Designing a minibinder against a CopC domain-containing protein

The target is a CopC domain-containing protein from Alphaproteobacteria.

Target sequence: MRRSLLQVAVLASGFAWAAAMPASAGTVLISADEAKLPPPAGAVAVATRGITRGPKIAYVATADPAKSPMRLQLKFESFGGSKIDTDSLKVTYIKNPAIDLTPRLKPFVKPDGIDMPDAELPAGDHVIRVDVKDSEGRTASTSFTLKVAP

Starting binder sequence: QNPYFDELPSYDQKVYRILSRRYSDLFEKKGMSDEERFEFIEKEGSKLFDEFEEKFGKNDKAFLKSLQ

Predicted structure:
Amino acid sequence: MRRSLLQVAVLASGFAWAAAMPASAGTVLISADEAKLPPPAGAVAVATRGITRGPKIAYVATADPAKSPMRLQLKFESFGGSKIDTDSLKVTYIKNPAIDLTPRLKPFVKPDGIDMPDAELPAGDHVIRVDVKDSEGRTASTSFTLKVAP
Amino acid sequence: QNPYFDELPSYDQKVYRILSRRYSDLFEKKGMSDEERFEFIEKEGSKLFDEFEEKFGKNDKAFLKSLQ
């Protein structure tokens, strides 16, 4: 029911609407305007070359498709006694222009991965690229699609 | 340096130099191109790294020493 000027006279209703508001605190990962951006023309994956075993990045899907807000979970693995260099992390939303998501994820980054519990993003398919190095300069790069239900 | 070397991580560049020297006679005898040499070193280096880690544990410094 649309609120009218006649409801302004009921001051106690303001307390009731405050009690009905959801307490959930999501963090916007991708805005509706960003999701409307066109895909890049001829996106080219740059292959990294290596000799020794570099780090691995794994996307941990909790649901496919997910509902927003969703848990965004990545796992990092290192080898050879190296450690993940979390300062090297780059997370990119693959659009034209590309959107740097790294600052939005920074509070949720740990040495062994990313765990963003209440990521908000619009319905649709979202291609994300993640790049990270280990302490020996070995690089991991991966892309995955976040599928979000209407 | 060739384009394959320049794109390697710094640790892997050290491994490449050592193995390139170790197998230089083989590479010359077989007339291997830069790409063929890189693919050989990539495969051999990966194998040696995995074997070392399995036998002696995770130690990047010790692995590099073991090659020298």
């Amino acid at each position: 029911m649309r609120r009218s000027l006649l409801q302004v006279a009921v001051l106690a209703s303001g307390f009731a609407w405050a009690a009905a508001m959801p307490a959930s605190a999501g963090t916007v990962l991708i805005s509706a305007d960003e999701a409307k951006l066109p895909p890049p023309a001829g996106a080219v994956a740059v292959a990294t070359r290596g000799i020794t075993r570099g780090p691995k990045i794994a996307y941990v899907a909790t649901a496919d498709p997910a509902k927003s807000p969703m848990r965004l979970q990545l796992k990092f693995e290192s080898f050879g006694g190296s450690k993940i260099d979390t300062d090297s992390l780059k997370v990119t939303y693959i659009k034209n222009p590309a959107i740097d998501l790294t600052p939005r994820l920074k509070p949720f980054v740990k040495p062994d991965g990313i765990d963003m519990p209440d990521a908000e993003l619009p319905a649709g398919d979202h291609v994300i690229r993640v790049d990270v190095k280990d302490s020996e300069g070995r690089t991991a790069s991966t892309s995955f699609t976040l599928k979000v239900a209407p | 340096q060739n384009p394959y070397f320049d794109e390697l991580p710094s640790y892997d560049q050290k491994v490449y130099r050592i193995l390139s020297r170790r197998y230089s006679d083989l590479f010359e005898k077989k007339g291997m191109s830069d790409e063929e040499r890189f693919e050989f070193i990539e495969k051999e280096g990966s194998k040696l790294f995995d074997e070392f880690e399995e036998k002696f544990g995770k130690n990047d410094k010790a692995f590099l020493k073991s090659l020298q």

All structures and outcomes described here are computed predictions that no experiment has checked.

What happens when the binder takes E7→S, D12→E, E39→K and D60→N? In the starting design, our first reference, E7 and E39 graze target R49, D12 hydrogen-bonds to target I51 and T52, and D60 meets target G80, E136 and R138. Predicted affinity falls. The variant has no reliable placement on the target, so no single change can be blamed.

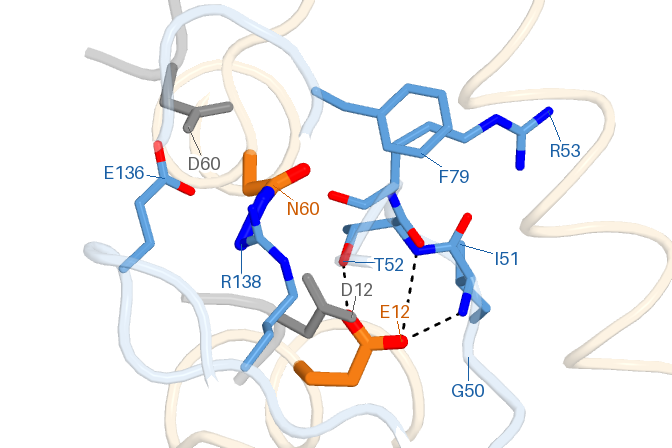
D12→E and D60→N near target I51, T52, E136 and R138, with old side chains gray, new ones orange and target residues blue. Here and below, any dashes link polar atoms that lie close in one sampled model; a bond that most other predictions lack is treated as absent in the text.

How do F49→Y and E53→H fare? Binder F49 rests against target T52 and R53, while E53 forms a salt bridge with target R53 and a hydrogen bond to the G80 backbone. Predicted binding is stronger, and this variant becomes the reference. Y49 keeps the ring's contacts, H53 makes no lasting ones, and new hydrogen bonds join binder Y11 to target E136 and binder D60 to target S82. The salt bridge seems dispensable, though neither change can be credited alone.

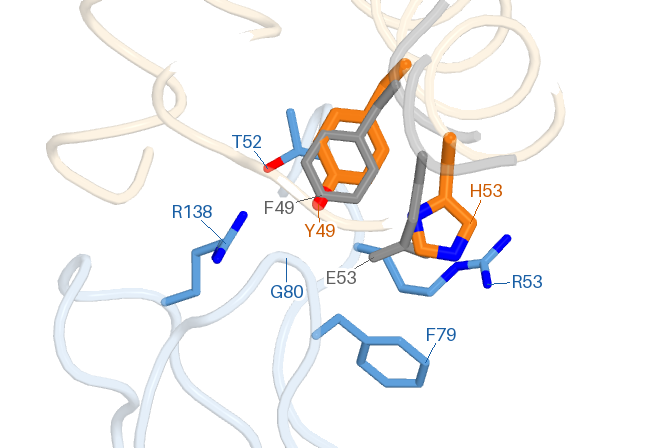
F49→Y and E53→H beside target T52, R53 and G80.

What about S46→L, H53→M, F56→Y and D60→N? Binder S46 hydrogen-bonds to the target I51 backbone, and H53 and F56 have no lasting contacts. D60 bonds to target G80 and S82 and pairs with R138, but lies near the negative E136. Predicted affinity rises, and all four changes are carried forward. L46 bonds to the I51 backbone and lies against target I51, T52 and R53, while M53 reaches G80. N60 gives up the salt bridge but hydrogen-bonds to E136. Added nonpolar contact and relief of charge repulsion may both contribute.

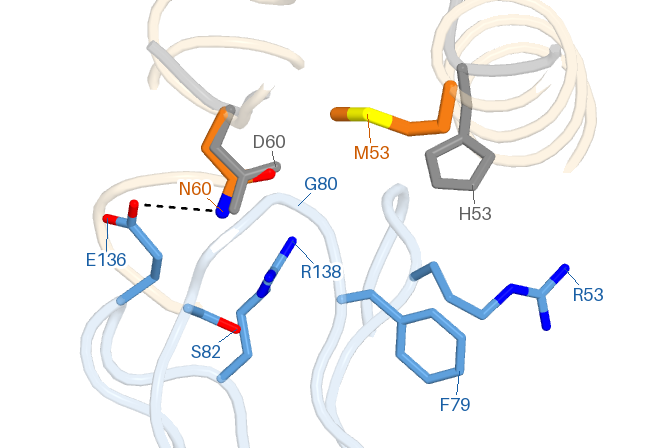
D60→N and H53→M among target R53, G80, E136 and R138.

What follows from V15→I and L46→N? Both binder residues touch target I51 and T52, and L46 also meets R53 and bonds to the I51 backbone. Predicted binding is much weaker. Each new residue touches only I51, and the backbone bond is gone. Polar asparagine may be a poor substitute for leucine here, although the bulkier I15 could also disturb the fit.

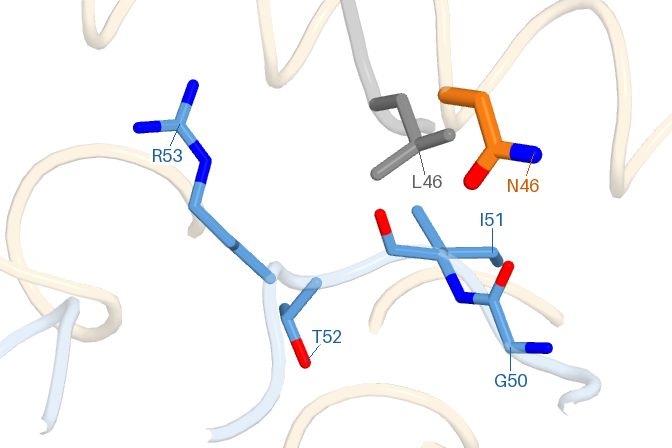
L46→N beside target G50, I51, T52 and R53.

Consider Y11→E, V15→L, L46→P and K58→L: what do they do together? Binder Y11 lies against target T52 and E136, V15 and L46 flank target I51, and K58 brushes G80. Predicted affinity falls sharply, and the model cannot dock the variant with confidence. Proline may distort the second helix where it bonds to I51, and E11 would put a negative charge near E136.

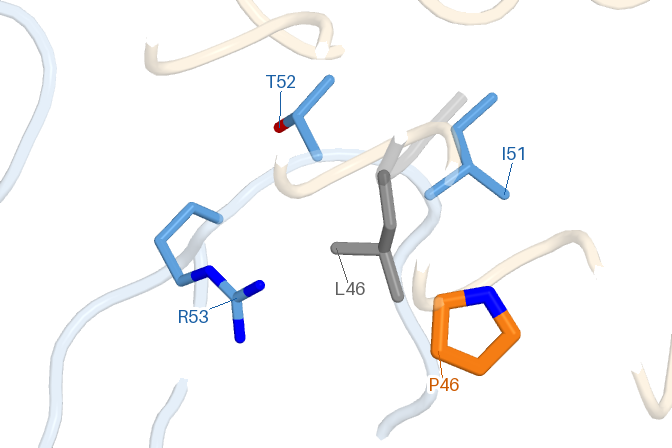
L46→P, laid onto the reference's pose, with target I51, T52 and R53.

What does P9→S do alone? This binder proline sits in a loop against target G137 and R138. Predicted binding is stronger, so S9 joins the reference. Serine touches the same residues, and binder L8 loses contact with target G50. The contacts do not explain the gain, though a more flexible loop might settle more comfortably.

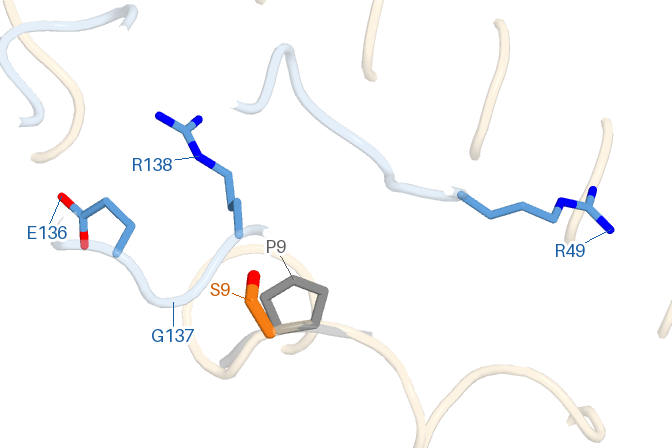
P9→S next to target E136, G137 and R138.

And N59→D? Binder N59, also in a loop, only skims target G80. Predicted affinity is essentially unchanged, and the reference keeps N59. Aspartate is equally peripheral, which probably explains why its charge matters little.

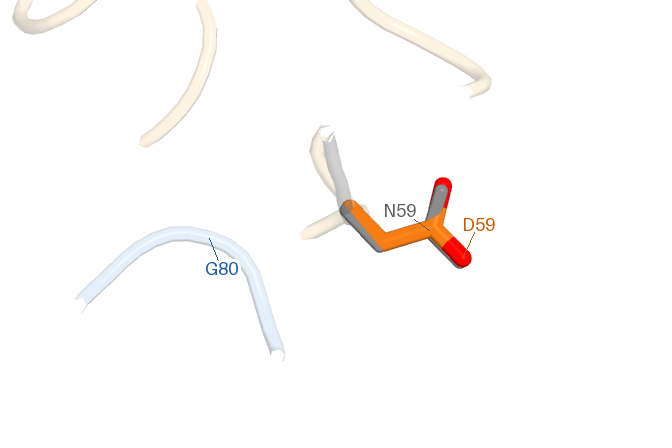
N59→D near target G80.

How does the binder respond to D12→E, E39→S, E42→Y and D50→S? D12 hydrogen-bonds to target I51 and T52, E39 grazes target R49, and E42 and D50 form salt bridges with target R49 and R53 respectively. Predicted binding is far weaker, with no dependable bound arrangement. Stripping acidic partners from these arginines is a plausible cause, as is lengthening residue 12.

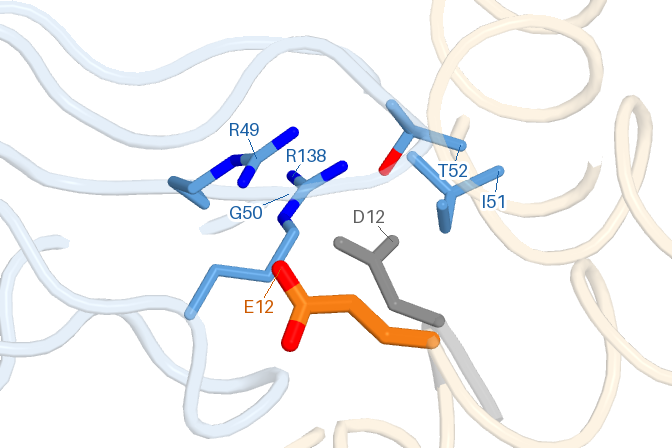
D12→E, laid onto the reference's pose, with target G50, I51, T52 and R138.

What comes of S9→V, Y11→R, I41→F and N59→K? Binder S9 touches target G137 and R138, Y11 touches T52 and E136, I41 touches I51, and N59 skims G80. Predicted affinity falls steeply, and the binder's position becomes uncertain. R11 could be repelled by target R138, or F41 could crowd I51, but this variant cannot separate them.

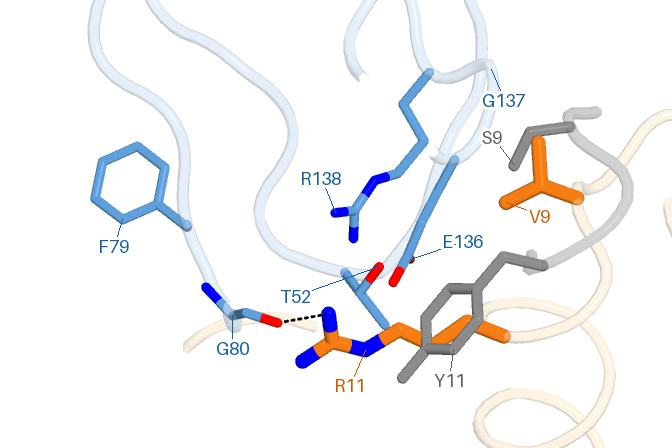
Y11→R and S9→V near target T52, E136, G137 and R138.

Now take D12→E with Y49→H: what is the result? Binder D12 hydrogen-bonds to the backbone of target I51 and T52 and to the T52 side chain. Y49 lies against target T52 and R53 and, in this reference, hydrogen-bonds to R138 and the backbone of F79 and G80. Predicted binding is much weaker. E12 keeps its hydrogen bonds but leaves target G50. H49 still touches T52 and R53 and bonds to the R53 backbone, yet loses tyrosine's hydrogen bonds. Histidine's shorter reach may be responsible, though every variant carrying E12 has also lost ground.

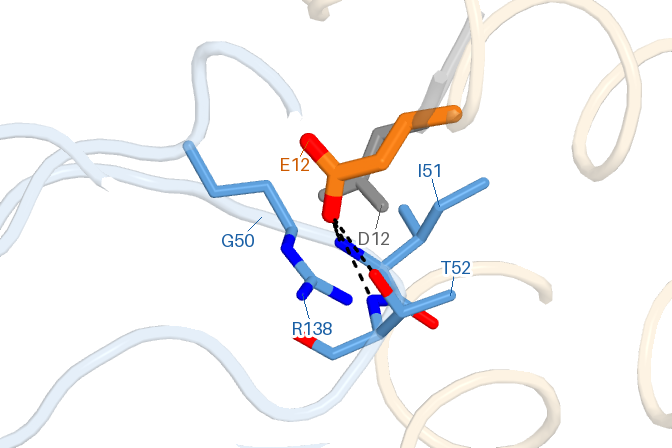
D12→E among target G50, I51, T52 and R138.

What does Y11→R do by itself? The binder's tyrosine lies against target T52 and E136. Predicted affinity falls a long way. R11 gains a salt bridge with E136, but leaves T52 and sits near the positive R138. Binder V15 also loses T52, and Y49 loses its bond to R138. The new ion pair apparently cannot make up for the lost ring and the nearby like charge.

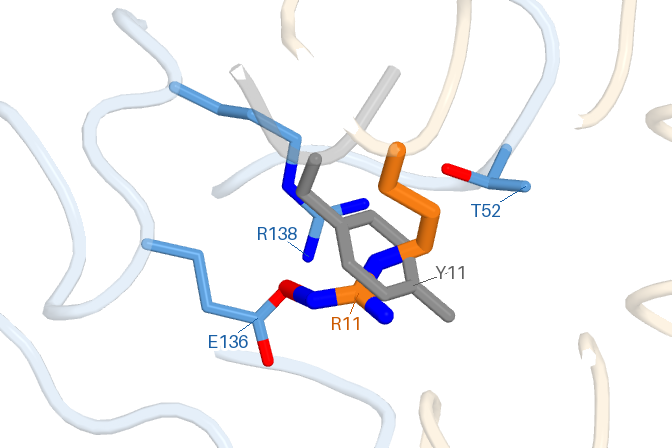
Y11→R with target T52, E136 and R138.

How about L8→R and L46→K? Binder L8 touches target I51, while L46 bonds to the I51 backbone and leans on target R53. Predicted binding is far weaker, and no trustworthy complex emerges. Both changes put positive charge on a loop that already carries target R49 and R53, so repulsion is a likely contributor.

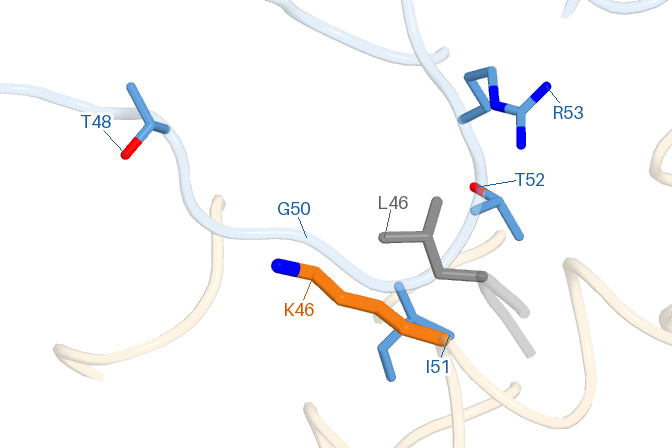
L46→K beside target G50, I51, T52 and R53.

What is the effect of Y4→H, D25→K, F52→Y and E54→K? Binder Y4 brushes target R49, and the other three make no persistent contact with the target. Predicted affinity rises, making this variant the reference. The new residues are just as remote, and binder L8 regains target G50. These contacts offer little explanation, so the benefit may come through the binder's own fold or surface charge.

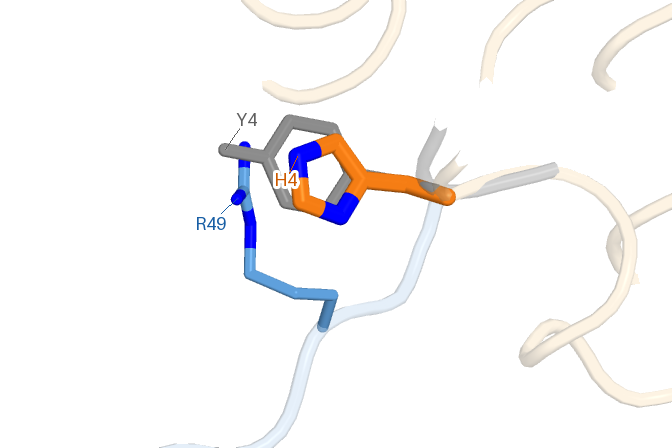
Y4→H near target R49.

Where do Y11→I, E35→R, Y49→A and F63→L lead? Binder Y11 and Y49 both lie against target T52, with Y49 also bonding to G80 and R138. E35 forms a salt bridge with target R49 in this reference, and F63 grazes T52. Predicted binding is much weaker, and the model finds no convincing way to seat the binder. Removing the aromatic rings around T52 and setting an arginine against R49 could each be costly.

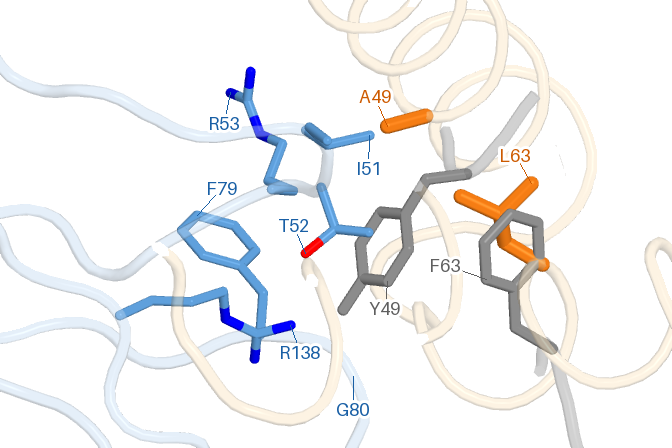
Y49→A and F63→L near target T52, R53, G80 and R138.

What happens with F38→V, E42→R, L46→H and M53→F? Binder F38 covers target R49 and I51, E42 pairs with R49, L46 meets I51 and R53, and M53 touches G80. Predicted affinity falls. H46 keeps the I51 backbone bond and adds a hydrogen bond to target G50, while F53 still touches G80. However, V38 loses the target, R42 touches only I51, and the salt bridges from positions 35 and 42 disappear. Losing these partners of R49 probably outweighs the new contacts.

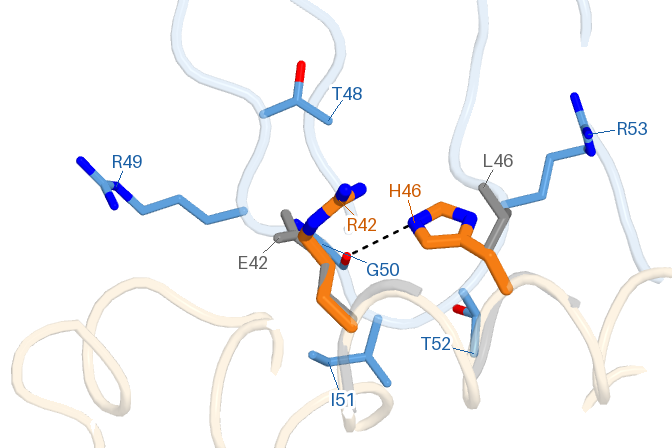
L46→H and E42→R along target R49, G50, I51, T52 and R53.

What do E35→R, Y49→E, N59→F and N60→S bring? Binder E35 pairs with target R49, Y49 reaches target T52, R53, G80 and R138, N59 skims G80, and N60 hydrogen-bonds to G80 and E136. Predicted binding is far weaker, and the binding mode is unresolved. Glutamate might seem suited to the nearby arginines, but it lacks tyrosine's ring and reach. The reversed charge at 35 and the shorter S60 may share the blame.

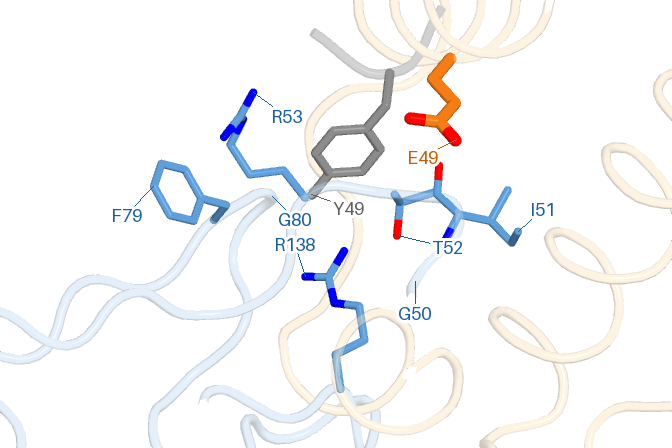
Y49→E, laid onto the reference's pose, with target T52, R53, G80 and R138.

The best design overall is the reference that took up Y4→H, D25→K, F52→Y and E54→K. Relative to the start, it also carries P9→S, S46→L, F49→Y, E53→M, F56→Y and D60→N. Its predicted binding is far stronger, and its interface is modelled with confidence.

Final binder sequence: QNPHFDELSSYDQKVYRILSRRYSKLFEKKGMSDEERFEFIEKEGLKLYDEYMKKYGKNNKAFLKSLQ

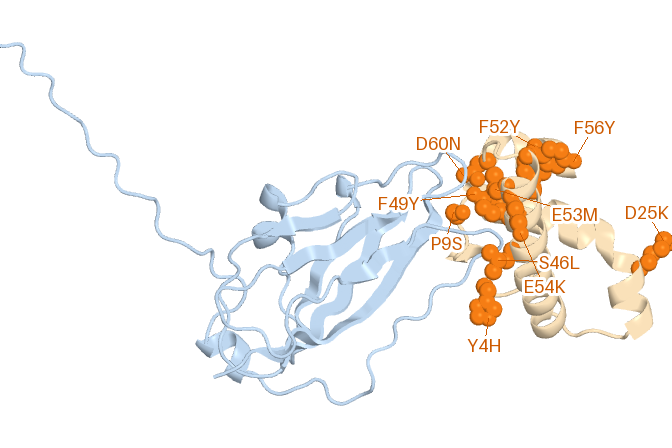
The final complex, with the target pale blue, the binder pale orange and side chains that differ from the start as orange spheres.

The predictions favor a binder that surrounds the target loop from R49 to R53. Nonpolar side chains at binder positions 8, 15, 38, 41 and 46, together with Y16, line this loop, mostly around I51. Aspartate at 12 hydrogen-bonds to I51 and T52, and the backbone at 46 bonds to I51. Acidic residues at binder 35 and 42 meet target R49, and another at 50 meets target R53.

Toward target G80 and E136 to R138, the predictions favor tyrosines at binder 11 and 49, serine at 9, methionine at 53 and a neutral asparagine at 60. They argue against arginine at 11 and, less directly because those changes came in groups, against glutamate at 12, proline or polar replacements for leucine at 46, smaller side chains at 49, and positive charges facing the target's arginines.